The target is an FAD-dependent pyridine nucleotide-disulfide oxidoreductase from Streptosporangiaceae.

Target sequence: MAVVERDDVRRLLESPAPDATLVLVEGRCEVVPGDAADGLVIASRRDLEDEVGGEDLDDGQLGRLADRLDSVVRDLGA

Starting nanobody, numbered sequentially: EVQLVESGGGVVQPGRSLRLSCAASGFTLRARIMHWVRQAPGKGLEWIGNIQTNGNTNYNPSLKSLVTISRDDSTNTLYLQMNSLRAEDTAIYYCARESMLTGEPSYWGKGTLVTVSS

Computed backbone of the complex, before any changes:
């Protein structure tokens, strides 16, 4: 069962706050403002935007990011 | 803002050891695959090795016995330990962050110069 899914990544990248972060709280992913991050920080919107070079990812690219981040979550907290 | 700042370079005598640091800010170092790469004067880039998110390391076979990559999650810092330095190890040493999309190093520090000379 994946903890980080495609929609989580989409919500992060589409957040209006450039410092939005993806955090793990009680086994669930949440997107929060950077200054309100509490829990295990997985990635920030700004950080991932450097990766993507643009704003429109196809479903395959979103899936790859979600898989990579899910693997990170498993390595960090599971 | 994402930054990588290498330090610890300088002039060292052959046969000595040296530990380089790469201080990361703007992202969680432990959450990313990180690489060390060097470039000798007038030469191309030479991959040294990487450290994966689970802590596993991979090394250039020609350097494997001479280098160790590690990280300190509490200080968000990547390290390169180099032993038995030789003149041919003179280079600019870079840390770089691997892209999650392409699997290639995509964000680089400015580098730190190591000169091995008597």
């Amino acid at each position: 069962m994946a903890v980080v899914e495609r929609d989580d990544v989409r919500r992060l990248l589409e957040s209006p706050a450039p410092d939005a972060t993806l955090v793990l709280v009680e086994g669930r992913c949440e997107v929060v403002p950077g200054d309100a991050a509490d829990g295990l920080v997985i990635a920030s919107r700004r950080d991932l935007e450097d990766e993507v070079g643009g704003e429109d990812l196809d479903d395959g690219q979103l899936g790859r990011l979600a898989d990579r981040l899910d693997s990170v979550v498993r390595d960090l907290g599971a | 803002e994402v930054q990588l700042v290498e330090s610890g370079g300088g002039v060292v005598q052959p046969g000595r050891s040296l530990r380089l640091s790469c201080a990361a800010s703007g992202f969680t170092l432990r959450a990313r695959i990180m690489h060390w790469v060097r470039q000798a004067p007038g030469k191309g880039l030479e991959w040294i090795g990487n450290i994966q998110t689970n802590g596993n390391t991979n090394y250039n076979p020609s350097l494997k016995s001479l280098v160790t990559i590690s990280r300190d999650d509490s200080t968000n810092t990547l390290y390169l330990q180099m032993n038995s330095l030789r003149a041919e190890d003179t280079a600019i040493y870079y840390c770089a962050r691997e892209s999650m999309l392409t699997g290639e190093p995509s964000y680089w520090g400015k580098g730190t110069l190591v000169t091995v000379s008597s």

All structures and binding outcomes here are computed, not measured.

## Trial 1: S99→R

S99→R replaces a CDR3 serine that hydrogen-bonds to target E51. With this change, the binder is predicted to bind about as tightly, so the starting design stays. R99 rests against E51 and bonds to its backbone. Elsewhere, binder T28 gains a bond to the backbone of target V41, but contacts with target Q61, R68 and D75 are lost, perhaps cancelling the gains.

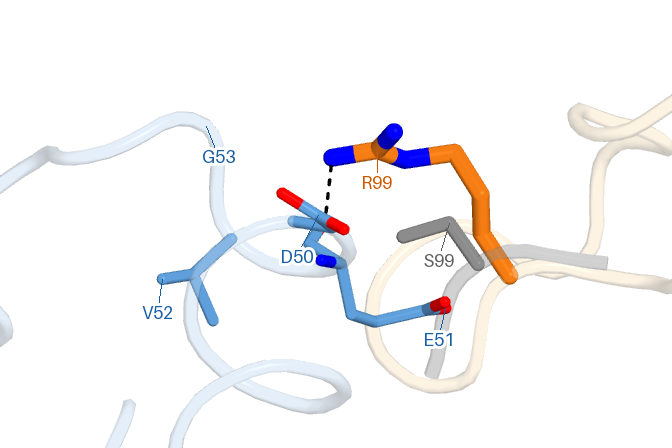
S99→R near target D50, E51, V52 and G53, with the old side chain gray, the new one orange and target residues blue. Only one of the repeated predictions is pictured each time, with dashes for its possible hydrogen bonds; a bond that most other predictions lack is treated as absent in the text.

## Trial 2: E98→Y

E98→Y puts an aromatic ring where CDR3 has a salt bridge to target R68. It is expected to lower affinity and is dropped. The variant cannot be placed reliably, leaving it unclear whether lost charge or added bulk is responsible.

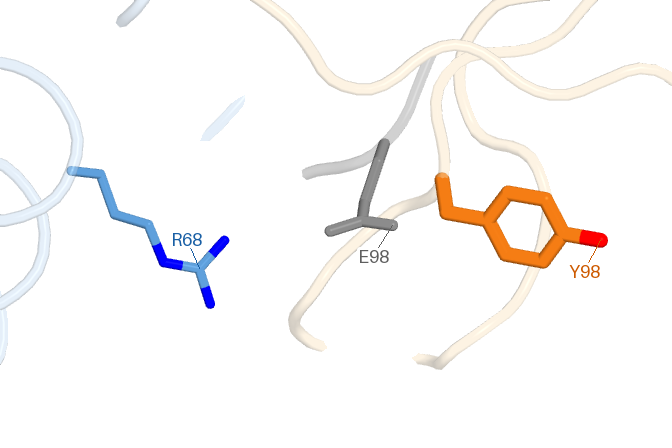
E98→Y laid onto the earlier design's pose, beside target R68.

## Trial 3: S99→N

S99→N swaps the hydroxyl that bonds to target E51 for an amide. The prediction is favorable to binding, and this becomes the best design so far. N99 lies against E51 and bonds to its backbone, while binder T28 bonds to the backbone of target V41. Binder N54 loses its bond to target D75, and binder E98 its salt bridge. Arginine makes similar contacts here, so asparagine's advantage may lie in its smaller, neutral side chain.

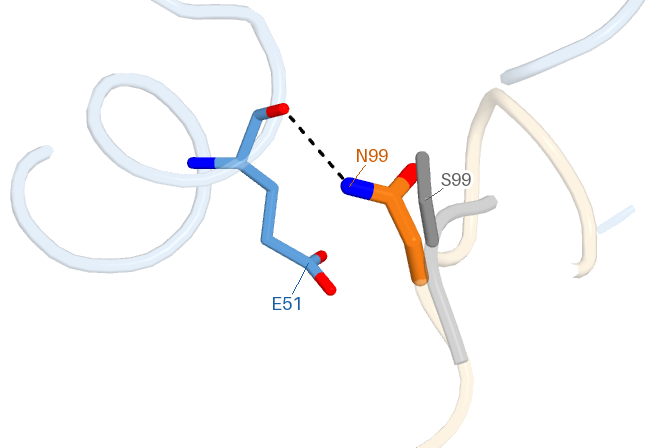
S99→N beside target E51.

## Trial 4: A31→Y

A31→Y enlarges a CDR1 alanine that just grazes target I42, V72 and L76. Predicted affinity goes sharply down, and alanine stays. No dependable bound structure emerges; the ring is probably too large for the space beside this hydrophobic patch.

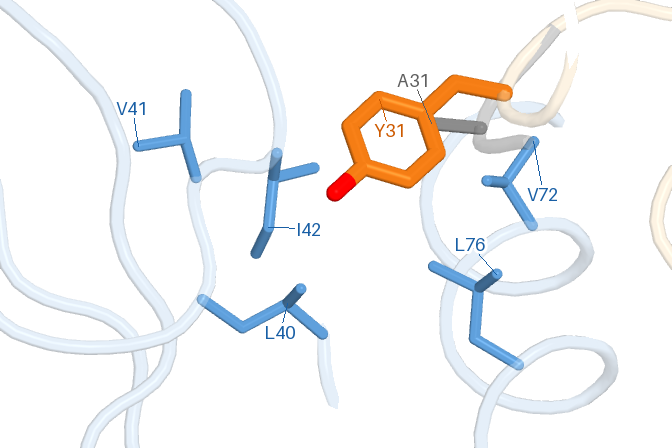
A31→Y with target L40, V41, I42, V72 and L76.

## Trial 5: M100→H

M100→H replaces a CDR3 methionine that nestles against target L65, R68 and L69 and bonds through its backbone to target E51 and R68. With histidine, the binder is predicted to bind far less tightly, so methionine is retained. The new pose is uncertain, but a rigid, polar ring likely suits these helical leucines less than a flexible, nonpolar chain does.

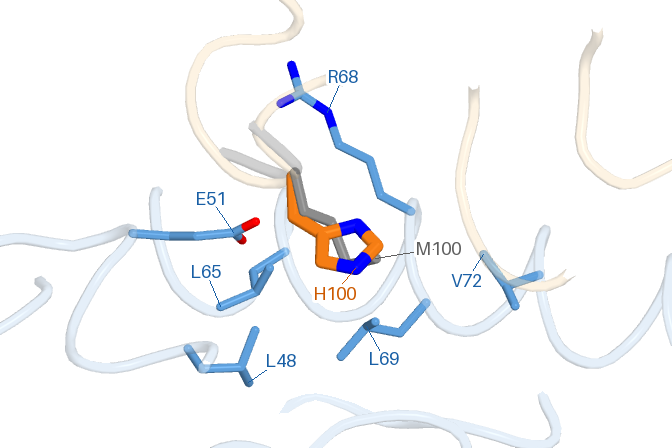
M100→H among target L48, E51, L65, R68, L69 and V72.

## Trial 6: A31→Q

A31→Q puts a long polar side chain where alanine skims target I42, V72 and L76. It is expected to reduce affinity and is set aside. Its contacts cannot be assigned with confidence, though glutamine may be both too long and too polar for this patch.

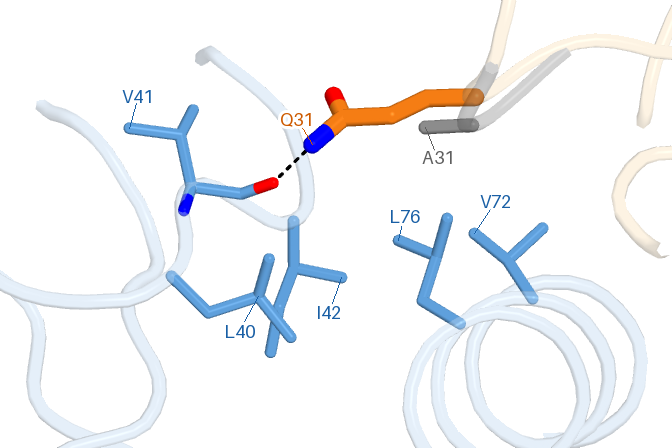
A31→Q with target L40, V41, I42, V72 and L76.

## Trial 7: R32→G

R32→G removes a CDR1 side chain that forms salt bridges with target D47 and E51. In the best design so far, it is modelled as highly unfavorable to binding, so arginine stays. No trustworthy pose results. The likely cost is lost charge pairing with the acidic helix, and glycine may also loosen the loop.

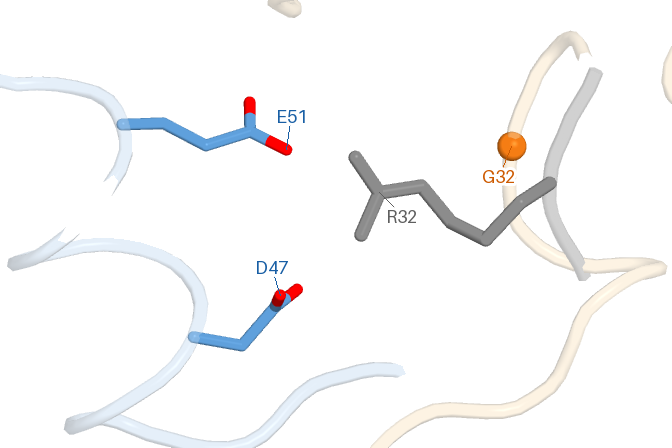
R32→G opposite target D47 and E51.

## Trial 8: L101→Y

L101→Y replaces a CDR3 leucine that leans on target V52. Predicted affinity goes up, and the change is carried forward with N99. Y101 keeps the V52 contact, reaches target L57, hydrogen-bonds to target Q61 and bonds through its backbone to target R68. Tyrosine probably helps by covering more hydrophobic surface while offering a polar tip.

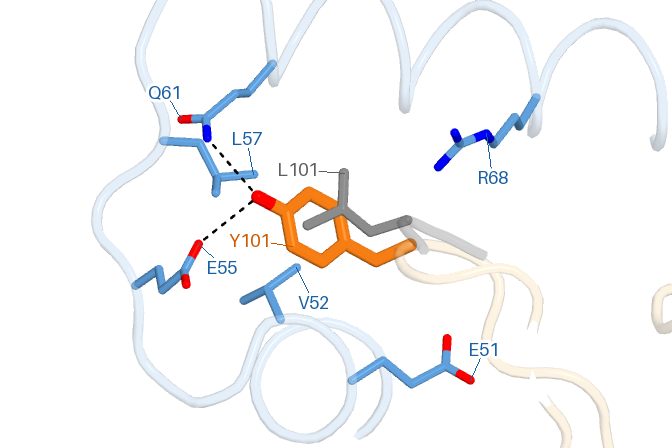
L101→Y among target E51, V52, E55, L57, Q61 and R68.

## Trial 9: N99→D

N99→D turns the amide that bonds to the backbone of target E51 into an acid of similar shape. With it, the binder is predicted to bind less tightly, and N99 remains. D99 still touches E51 but loses the hydrogen bond and brings like charges together. That probably outweighs a new contact between binder M100 and target L48.

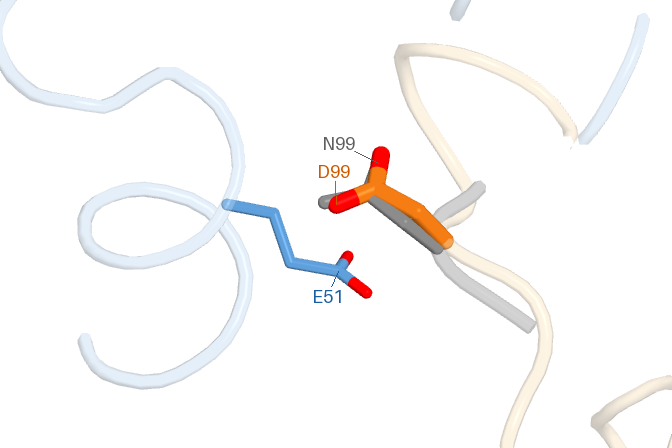
N99→D beside target E51.

## Trial 10: A31→V

A31→V adds a branched, nonpolar side chain where alanine only brushes target I42, V72 and L76. It is expected to leave affinity about the same and is not adopted. V31 packs against all of them, but binder R30 loses its bond to the backbone of target L76, which may offset the closer fit.

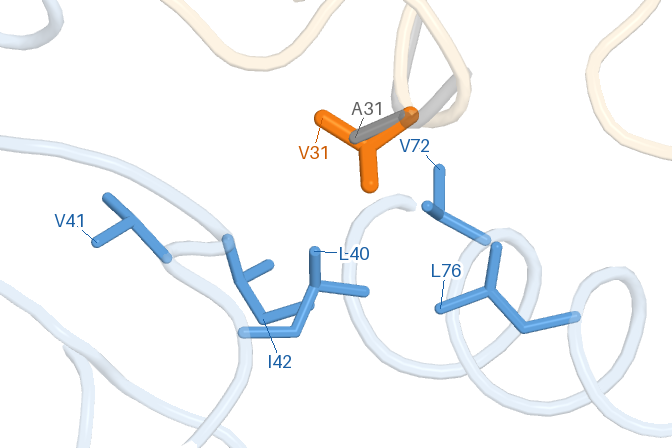
A31→V with target L40, V41, I42, V72 and L76.

## Trial 11: Y107→M

Y107→M replaces a CDR3 tyrosine in marginal contact with target D47, D50 and E51. In the prediction it seems inconsequential for binding, and tyrosine stays. M107 makes no lasting contact with the target, suggesting that this position contributes little.

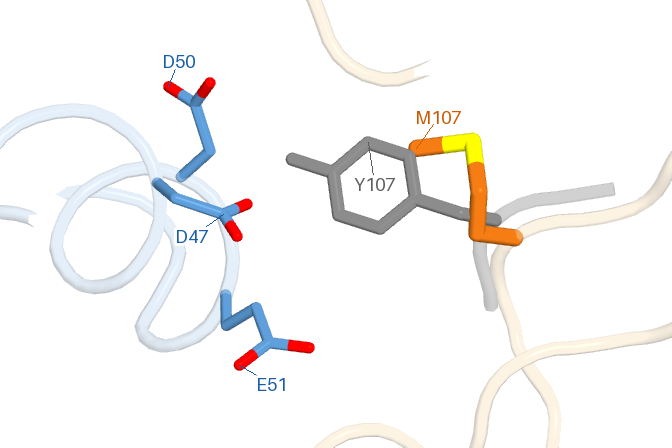
Y107→M near target D47, D50 and E51.

## Trial 12: N99→G

N99→G deletes the side chain that sits against target E51 and bonds to its backbone. Computed affinity goes down, so N99 is kept. G99 hardly reaches target E51 and R68. Binder M100 gains packing with target L48, and binder Y101 with target Q61, but apparently too little to replace the amide's hold.

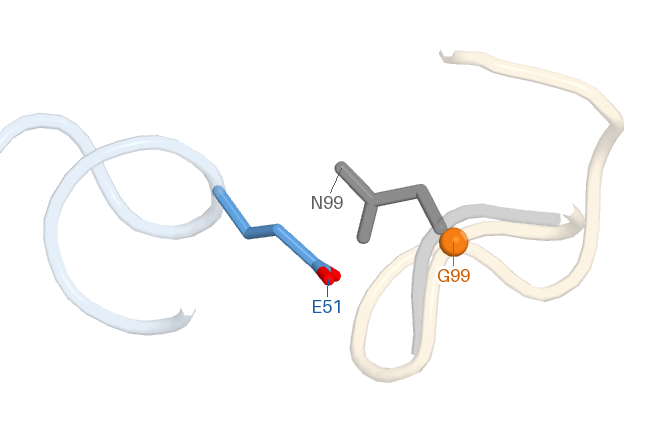
N99→G beside target E51.

## Trial 13: E98→R

E98→R reverses the charge of a residue that now only grazes target E51. With this change, the binder is predicted to bind far less tightly, and E98 stays. There is no reliable pose, and the faint old contact does not explain the loss. The acid may help balance positive charges such as binder R97 and target R68, which would also fit the tyrosine result.

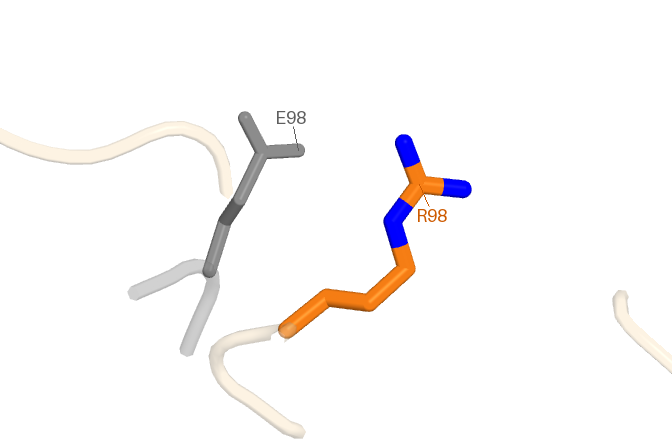
E98→R laid onto the earlier design's pose, with no target residue close enough to draw.

## Trial 14: R30→Y

R30→Y replaces a CDR1 arginine that lies against target L76 and hydrogen-bonds to its backbone. It is expected to lower affinity greatly and is discarded. Y30 touches target L40 and L76 but lacks the bond, suggesting that extra packing cannot replace arginine's polar interaction or charge near the target's C-terminus.

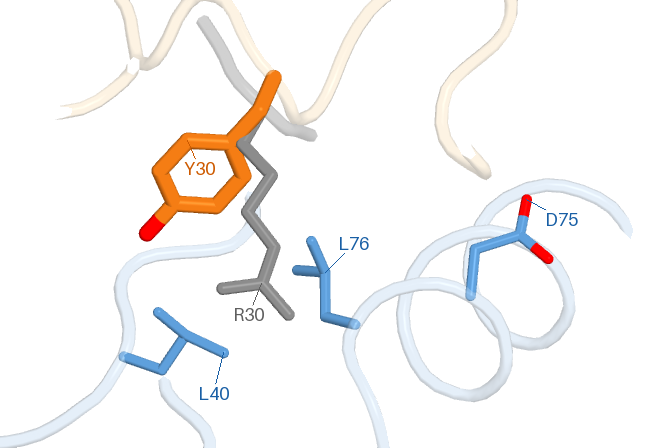
R30→Y with target L40, D75 and L76.

## Trial 15: Y101→N

Y101→N shortens the residue that spans target V52 and L57 and bonds to target Q61 and R68. The modelled effect is unfavorable to binding, so tyrosine is retained. N101 keeps only the V52 contact, as leucine does, which suggests that tyrosine's reach is what counts.

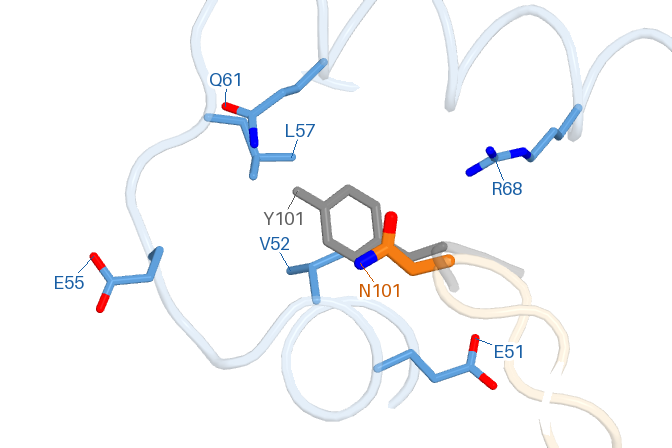
Y101→N among target E51, V52, E55, L57, Q61 and R68.

## Trial 16: G103→L

G103→L adds a side chain at a CDR3 position with no persistent target contact. Predicted affinity goes up, and the change is kept. L103 settles against target R68, while binder M100 gives up its own packing there. Leucine may cover the nonpolar stem of that arginine more effectively.

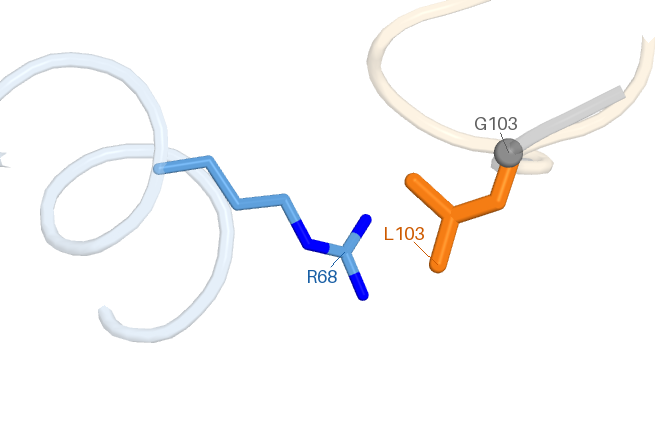
G103→L beside target R68.

## What the predictions favor

The overall best design carries S99→N, L101→Y and G103→L. It is predicted to bind far better than the starting design, with moderate confidence in its modelled interface.

Final sequence: EVQLVESGGGVVQPGRSLRLSCAASGFTLRARIMHWVRQAPGKGLEWIGNIQTNGNTNYNPSLKSLVTISRDDSTNTLYLQMNSLRAEDTAIYYCARENMYTLEPSYWGKGTLVTVSS

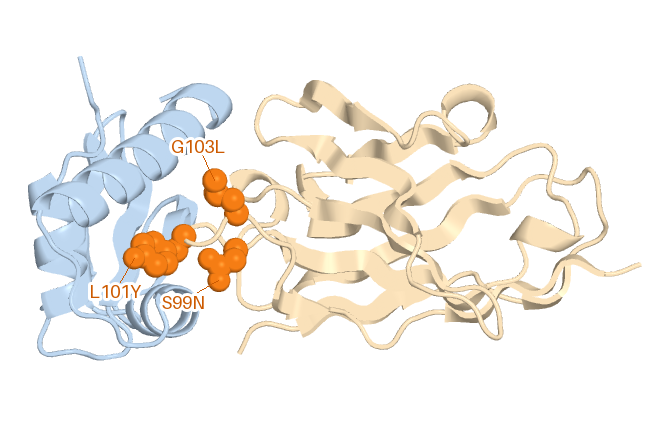
The final complex, with the target pale blue, the binder pale orange and the side chains changed by S99→N, L101→Y and G103→L as orange spheres.

The predictions favor positive charge opposite target D47 and E51, supplied by binder R32 and R97, and an arginine at binder position 30 against target L76. Binder T53 and N54 bond to target D75, and binder T28 to the backbone of target V41, though these positions, like R97, are untested.

In CDR3, they favor an acid at 98, a neutral amide at 99 for the backbone of target E51, and a flexible hydrophobic chain at 100 for target L65 and L69. Position 101 does best with a polar-tipped aromatic, which in the final design covers target V52 and L57 and bonds to target E55 and Q61. A nonpolar side chain at 103 suits target R68.

They disfavor long or bulky residues at binder position 31, where alanine or valine suffices, along with tyrosine or arginine at 98, an acid or glycine at 99, a polar ring at 100, a short side chain at 101, and giving up R30 or R32.